Tuning a nanobody against an SRPBCC protein from Gemmatimonas

The binder covers a surface made mostly of β-strands, where leucine, phenylalanine, alanine and valine side chains lie among arginines and glutamates. This surface belongs to an SRPBCC domain-containing protein from Gemmatimonas, and the binder is a 114-residue nanobody. All structures and binding effects described here are computed; none are measured.

Target sequence: MELSRIVHAPASAVFRMVNDPTKRDWAPERLYRITSALPPRFARLAFPDGSQAAIAIVRQGNTRTAVSVEHTMLPESVDADVLRRRWNDALAALSEALDSDWG

Starting nanobody: QVQLQESGGGLVQAGGSLRLSCAASGSLSSDAVMGWYRQAPGKQREFVAISNDKRAVYAGSVKGRFTISRDNAKNTVYLQMNSLEPEDTAVYYCNVIGDYGRYWGQGTQVTVSA

Residues are numbered sequentially along each chain, not by an antibody scheme. At the start, the binder's CDR1 and CDR3 loops meet around target Arg41, and CDR3 runs on toward Ala56, Val58 and Arg59. CDR2 covers the target's Ser36, Leu38 and Phe42, while framework residues reach its Glu2 and Arg44. Every mutation is made in the nanobody, on the best design so far.

Mutant 1. With D31S/V33T/R102G in the binder, predicted affinity falls steeply, and no reliable complex emerges. In CDR1, Asp31 forms a salt bridge with target Arg41, and Val33 rests against Leu38 and Arg41. In CDR3, Arg102 lies over target Ala56 and Val58 and pairs with Glu70. The mutant removes both charges and makes a hydrophobic contact more polar, so no one mutation can be blamed.

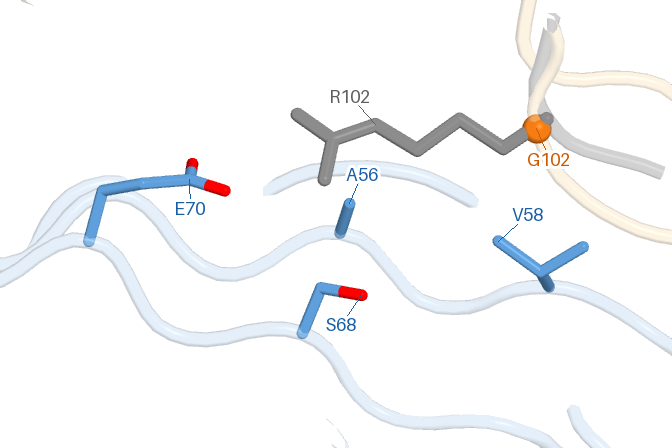
R102G overlaid on the earlier pose near target Ala56, Val58, Ser68 and Glu70, with the old side chain gray, the new one orange and target residues blue. These views use one predicted model apiece and draw its polar contacts as dashes; the text goes by what most predictions agree on, which may be fewer bonds.

Mutant 2. Once V57Y is made, the binder is expected to grip the target more tightly. Val57 in CDR2 touches target Ser36 and Leu38; tyrosine keeps both, adds Ala37 and hydrogen-bonds to its backbone. The broad ring plausibly covers this stretch of strand better. Binder Val33 and Ile97 also gain contact with target Phe42, and Tyr100 forms a backbone hydrogen bond with Arg59, though some framework contacts lapse. This becomes the best design so far.

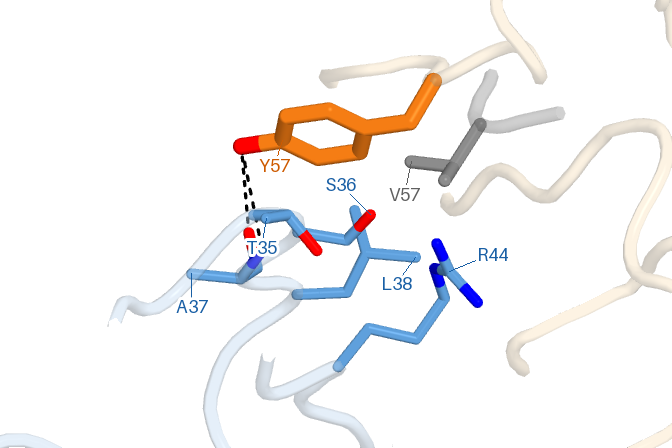
V57Y beside target Thr35, Ser36, Ala37, Leu38 and Arg44.

Mutant 3. Once N52V/I97E is made, the modelled interaction is severely undermined, with no dependable placement of the binder. Asn52 in CDR2 leans on target Leu38, and Ile97 in CDR3 sits against Phe42 and Ala56. Burying a carboxylate on that nonpolar patch is likely costly, although N52V may contribute.

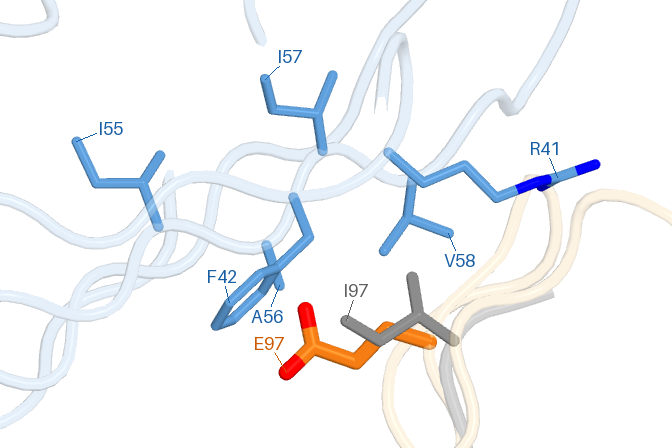
I97E overlaid on the earlier pose near target Arg41, Phe42, Ala56 and Val58.

Mutant 4. The CDR3 combination D99G/Y100F/R102Y is predicted to be a far worse binder, and its position on the target is uncertain. Asp99 supplies a second salt bridge to target Arg41, Tyr100 lies along Arg59 and Gln60, and Arg102 touches Ala56. Phenylalanine could keep the backbone bond at position 100, so the lost aspartate is a likelier cause, though it is not isolated here.

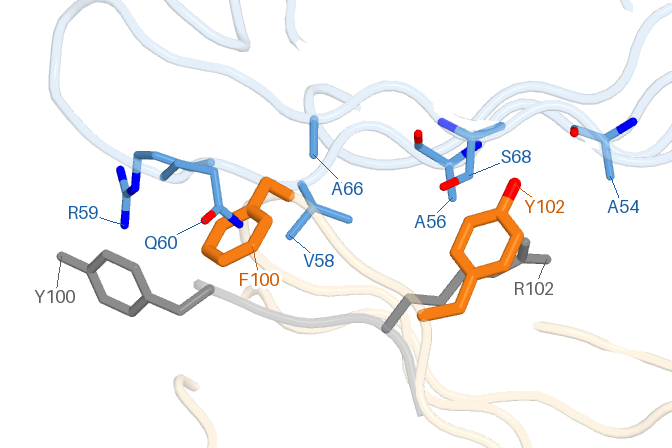
R102Y and Y100F overlaid on the earlier pose near target Ala56, Val58, Arg59 and Gln60.

Mutant 5. The D31Y/A32W/D99Q mutant is expected to lose much of its affinity, and it yields no convincing complex. Both aspartates that pair with target Arg41 are gone, and a bulky tryptophan replaces Ala32, which only grazes that arginine. Lost charge pairing and crowding are both possible causes.

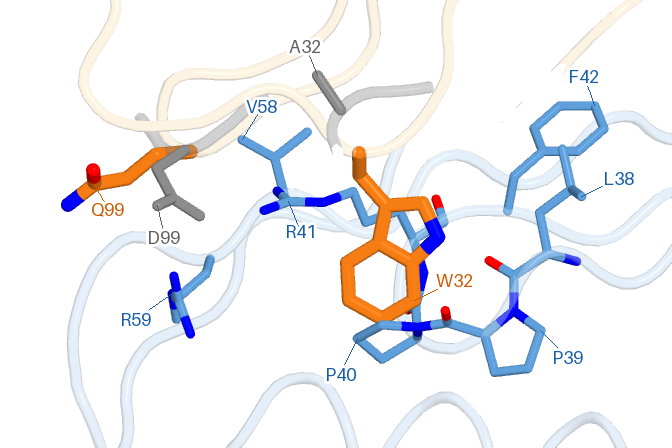
A32W and D99Q overlaid on the earlier pose near target Leu38, Arg41, Phe42 and Arg59.

Mutant 6. Relative to the best design so far, G101Y is predicted to bind worse. Gly101 in CDR3 brushes target Val58 and Gln60, and the much larger tyrosine only skims Val58. The backbone bond to target Arg59 moves from binder Tyr100 to Asp99, and Ser29 loses its hydrogen bond to Arg41. Glycine may allow a loop shape that tyrosine disturbs.

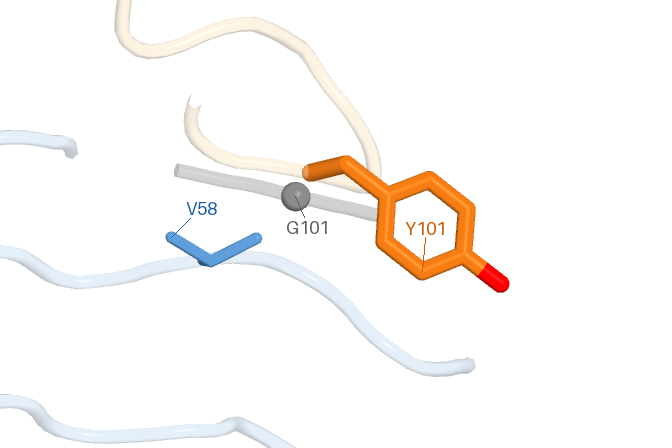
G101Y beside target Val58.

Mutant 7. With S29I in CDR1, computed affinity drops sharply, and the binder finds no well-defined position. Ser29 hydrogen-bonds to target Arg41, which isoleucine's side chain cannot do. A branched hydrophobic group may also fit poorly in this polar corner or distort the loop.

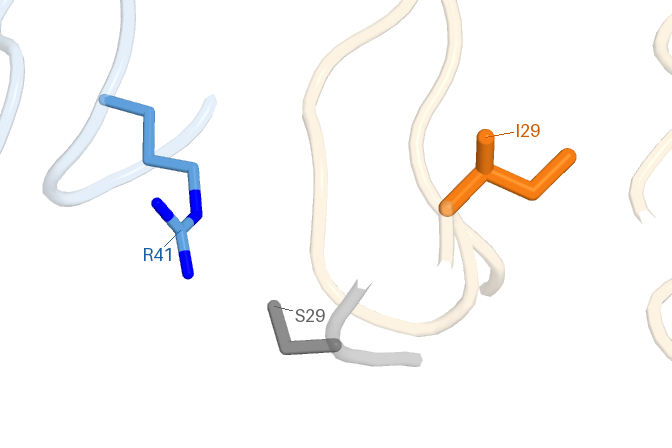
S29I overlaid on the earlier pose beside target Arg41.

Mutant 8. Once R55K/R102Q is made, the binder should, by prediction, hold the target more tightly. Arg55 in CDR2 hydrogen-bonds to the backbone of target Ala37, whereas lysine only brushes Ala37 and Leu38. Arg102 rests on target Ala56, whereas glutamine lightly touches Ala56, Val58 and Ser68. Binder Tyr57 newly reaches target Thr35, but the contacts hardly explain the gain. Less positive charge may help on this arginine-bearing surface. Both mutations are carried forward.

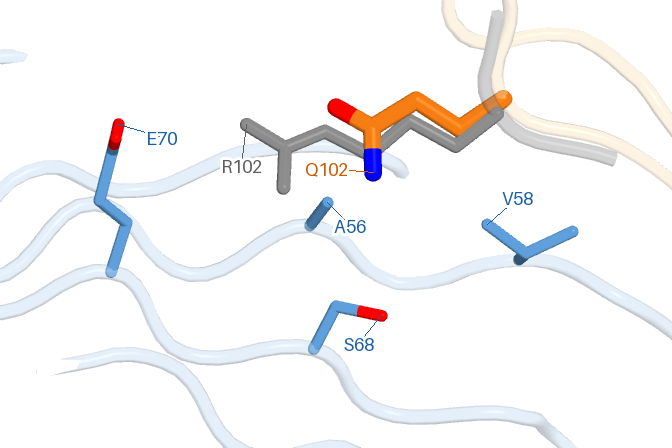
R102Q beside target Ala56, Val58, Ser68 and Glu70.

Mutant 9. Once D31Y is made on its own, the predicted interaction is greatly weakened. Tyrosine keeps the backbone hydrogen bond to target Arg41 but cannot form the salt bridge. The binder shifts, losing the bonds from its Ser29 to Arg41 and from its Tyr100 to Arg59. The Asp31 carboxylate therefore seems to help hold the whole binder in register.

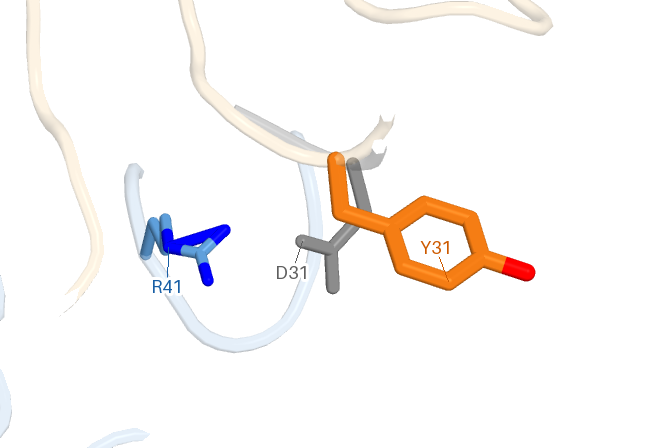
D31Y beside target Arg41.

Mutant 10. N52F is modelled as a much poorer binder, with no trustworthy bound arrangement. Asn52 lies against target Leu38, and a hydrophobic replacement might seem a natural partner for leucine. The result suggests that there is no room for a ring, or that the asparagine's polar group supports the shape of CDR2.

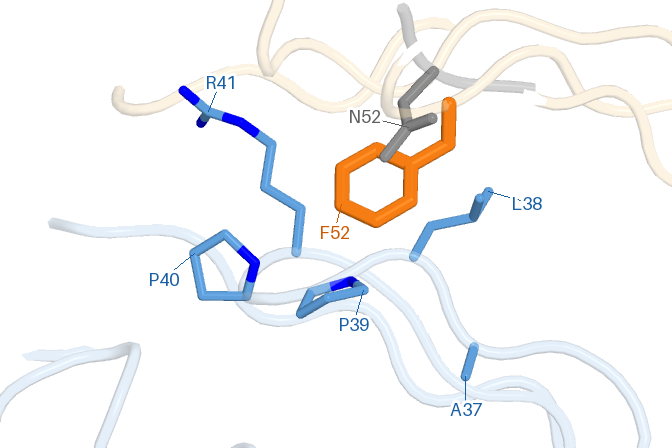
N52F overlaid on the earlier pose near target Ala37, Leu38, Pro39, Pro40 and Arg41.

Mutant 11. The A32N mutant is predicted to lose affinity. Asparagine, like alanine, makes only glancing contact with target Arg41. Elsewhere, binder Ile97 and Tyr100 gain contact with target Arg41 and Arg59, respectively, but hydrogen bonds from Tyr37 to Arg44 and from Tyr100 to Arg59 disappear. The larger side chain may nudge the loops without adding anything itself.

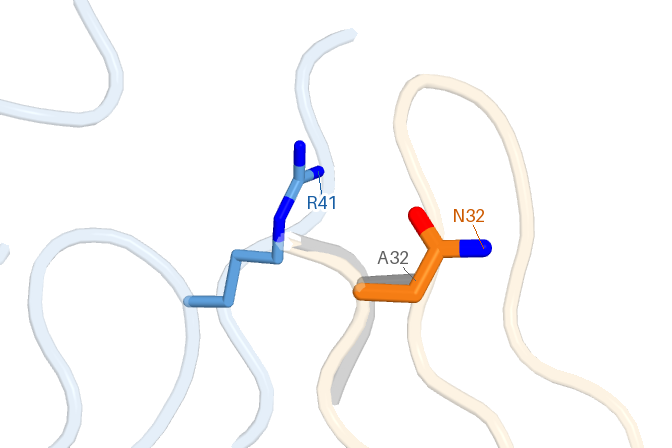
A32N beside target Arg41.

Mutant 12. Compared with the best design so far, V33A/M34T/G98A is computed to bind better. Val33 touches target Leu38, Arg41 and Phe42, while alanine keeps only Arg41. Position 34 has no lasting target contact before or after. In CDR3, Ala98 gives up glycine's backbone bond to Arg41 and grazes Arg41 and Val58, and Asp99 now lies against target Arg59.

Binder Ser29 and Tyr37 also lose their hydrogen bonds, so the Ser29 bond alone is unlikely to explain mutant 7. The loops may settle better around the arginines, but the contacts give no clear reason for the gain. All three mutations are kept, and none can be credited separately.

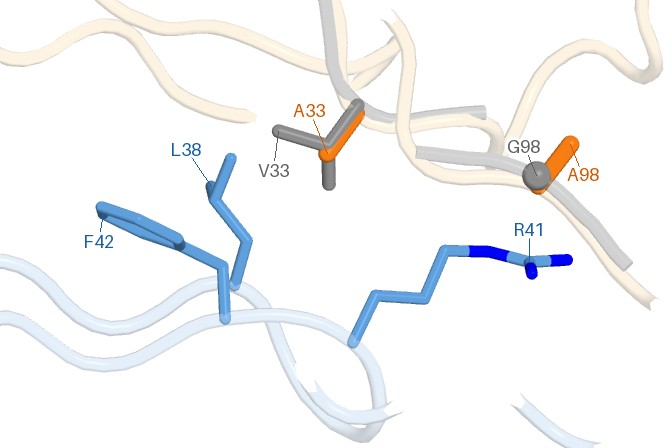
V33A and G98A beside target Leu38, Arg41 and Phe42.

Mutant 13. With D31E/Y57I in the binder, predicted affinity falls a long way. Glu31 retains the charge and the backbone bond but loses the salt bridge to target Arg41, suggesting that side-chain length matters. Ile57 still touches target Ser36, Ala37 and Leu38, without tyrosine's ring or hydrogen bond. Binder Lys55 picks up a bond to Ala37, but CDR3 loosens its contact with target Arg59. Either mutation could be responsible.

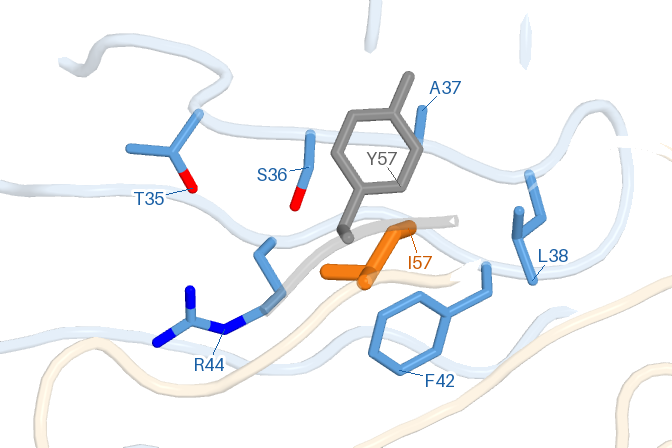
Y57I beside target Thr35, Ser36, Ala37, Leu38, Phe42 and Arg44.

Mutant 14. Once A33Q is made, the binder is expected to grip far more loosely, and no credible complex is obtained. Ala33 sits directly against target Arg41, with Leu38 and Phe42 nearby. Both valine and alanine have been accommodated here, so glutamine is probably too long or too polar for the space.

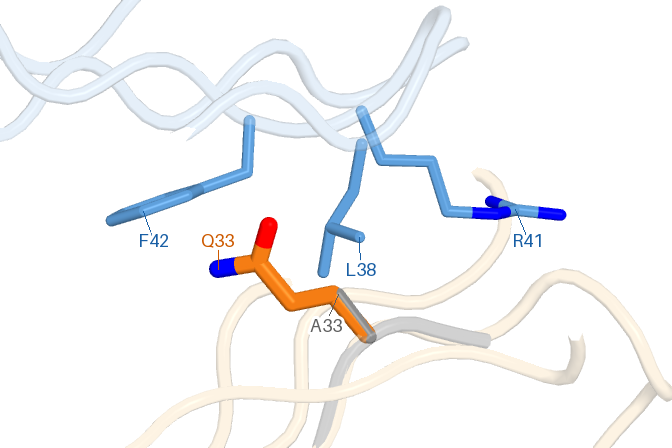
A33Q overlaid on the earlier pose near target Leu38, Arg41 and Phe42.

Mutant 15. Once D31G/I97L is made, the computed interaction is badly undermined, leaving the binder's placement unresolved. Glycine removes the Asp31 salt bridge to target Arg41, while leucine reshapes the contact with Phe42 and Ala56. Given mutant 9, the missing aspartate may be enough, so little can be concluded about leucine.

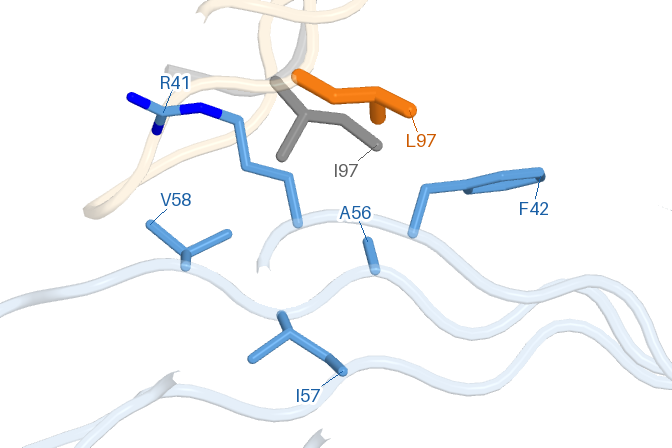
I97L overlaid on the earlier pose near target Arg41, Phe42, Ala56 and Val58.

Mutant 16. D99Q is predicted to make a far weaker binder, again without a reliable bound structure. At this stage Asp99 forms salt bridges with both target Arg41 and Arg59. Glutamine can hydrogen-bond, but it is longer and neutral. This single mutation points to a need for negative charge between the two arginines.

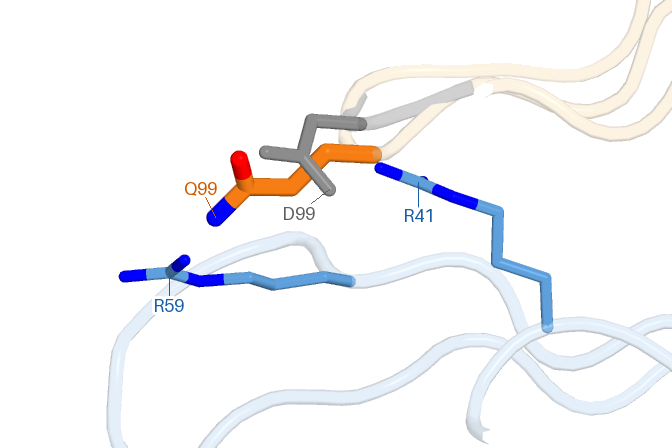
D99Q overlaid on the earlier pose near target Arg41 and Arg59.

Mutant 17. The Y57F mutant is expected to keep about the same affinity. Phenylalanine still covers target Ser36, Ala37 and Leu38 but lacks the hydrogen bond to the Ala37 backbone. The benefit of V57Y thus appears to come mainly from the ring rather than the hydroxyl. Tyrosine stays in the best design so far.

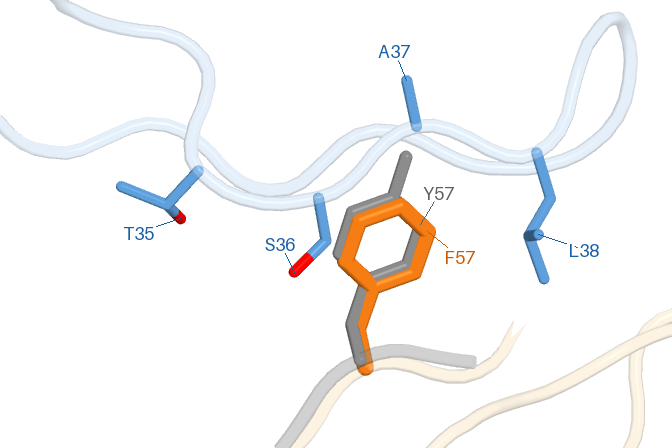
Y57F beside target Thr35, Ser36, Ala37 and Leu38.

Mutant 18. Relative to the best design so far, A33V/K55T/A98D is predicted to bind far worse. Val33 regains target Leu38 and Phe42, Thr55 brushes only Leu38, and Asp98 makes a backbone bond to Arg41 but no salt bridge. Meanwhile, binder Tyr100 loses its hold on target Arg59 and Gln60. The added aspartate may displace CDR3, although the three effects cannot be separated.

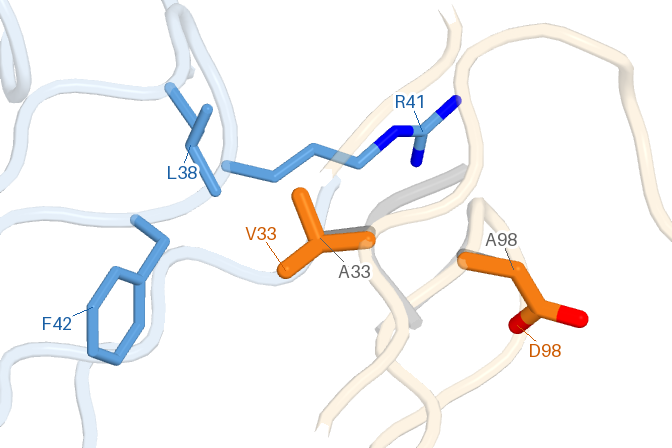
A33V and A98D beside target Leu38, Arg41 and Phe42.

The best design overall is mutant 12, which carries V33A/M34T/R55K/V57Y/G98A/R102Q. It is predicted to bind far better than the starting nanobody, and its interface is modelled with confidence.

Final nanobody: QVQLQESGGGLVQAGGSLRLSCAASGSLSSDAATGWYRQAPGKQREFVAISNDKKAYYAGSVKGRFTISRDNAKNTVYLQMNSLEPEDTAVYYCNVIADYGQYWGQGTQVTVSA

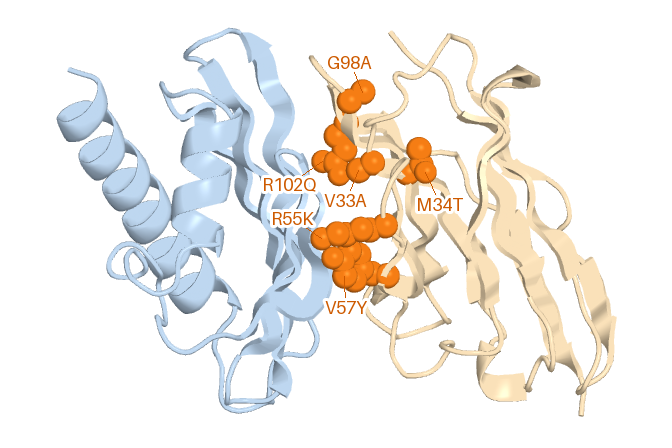
The whole final complex, with the target pale blue, the binder pale orange and side chains that differ from the start as orange spheres.

For this target, the predictions favor aspartates at binder positions 31 and 99, the first paired with target Arg41 and the second with both Arg41 and Arg59. They also favor an aromatic ring at position 57, either tyrosine or phenylalanine, across target Ser36, Ala37 and Leu38. Binder Ile50 and Ile97 provide hydrophobic cover for the target's Leu38, Phe42 and Ala56, though neither is tested alone. The Tyr100 backbone bond to target Arg59 is worth preserving, since several mutants with weaker predicted binding lose it. At the edge, framework Arg45 pairs with target Glu2 and Glu70.

Around these contacts, the predictions favor small residues: Ser29, Ala32, Ala33, Asn52 and Gly101 in the binder each fare better than the larger replacement tried alone. Lys55 with Gln102 is preferred to the original pair of arginines. The changes to avoid are removing either aspartate, crowding the loops around target Arg41, and probably placing a charge against target Phe42.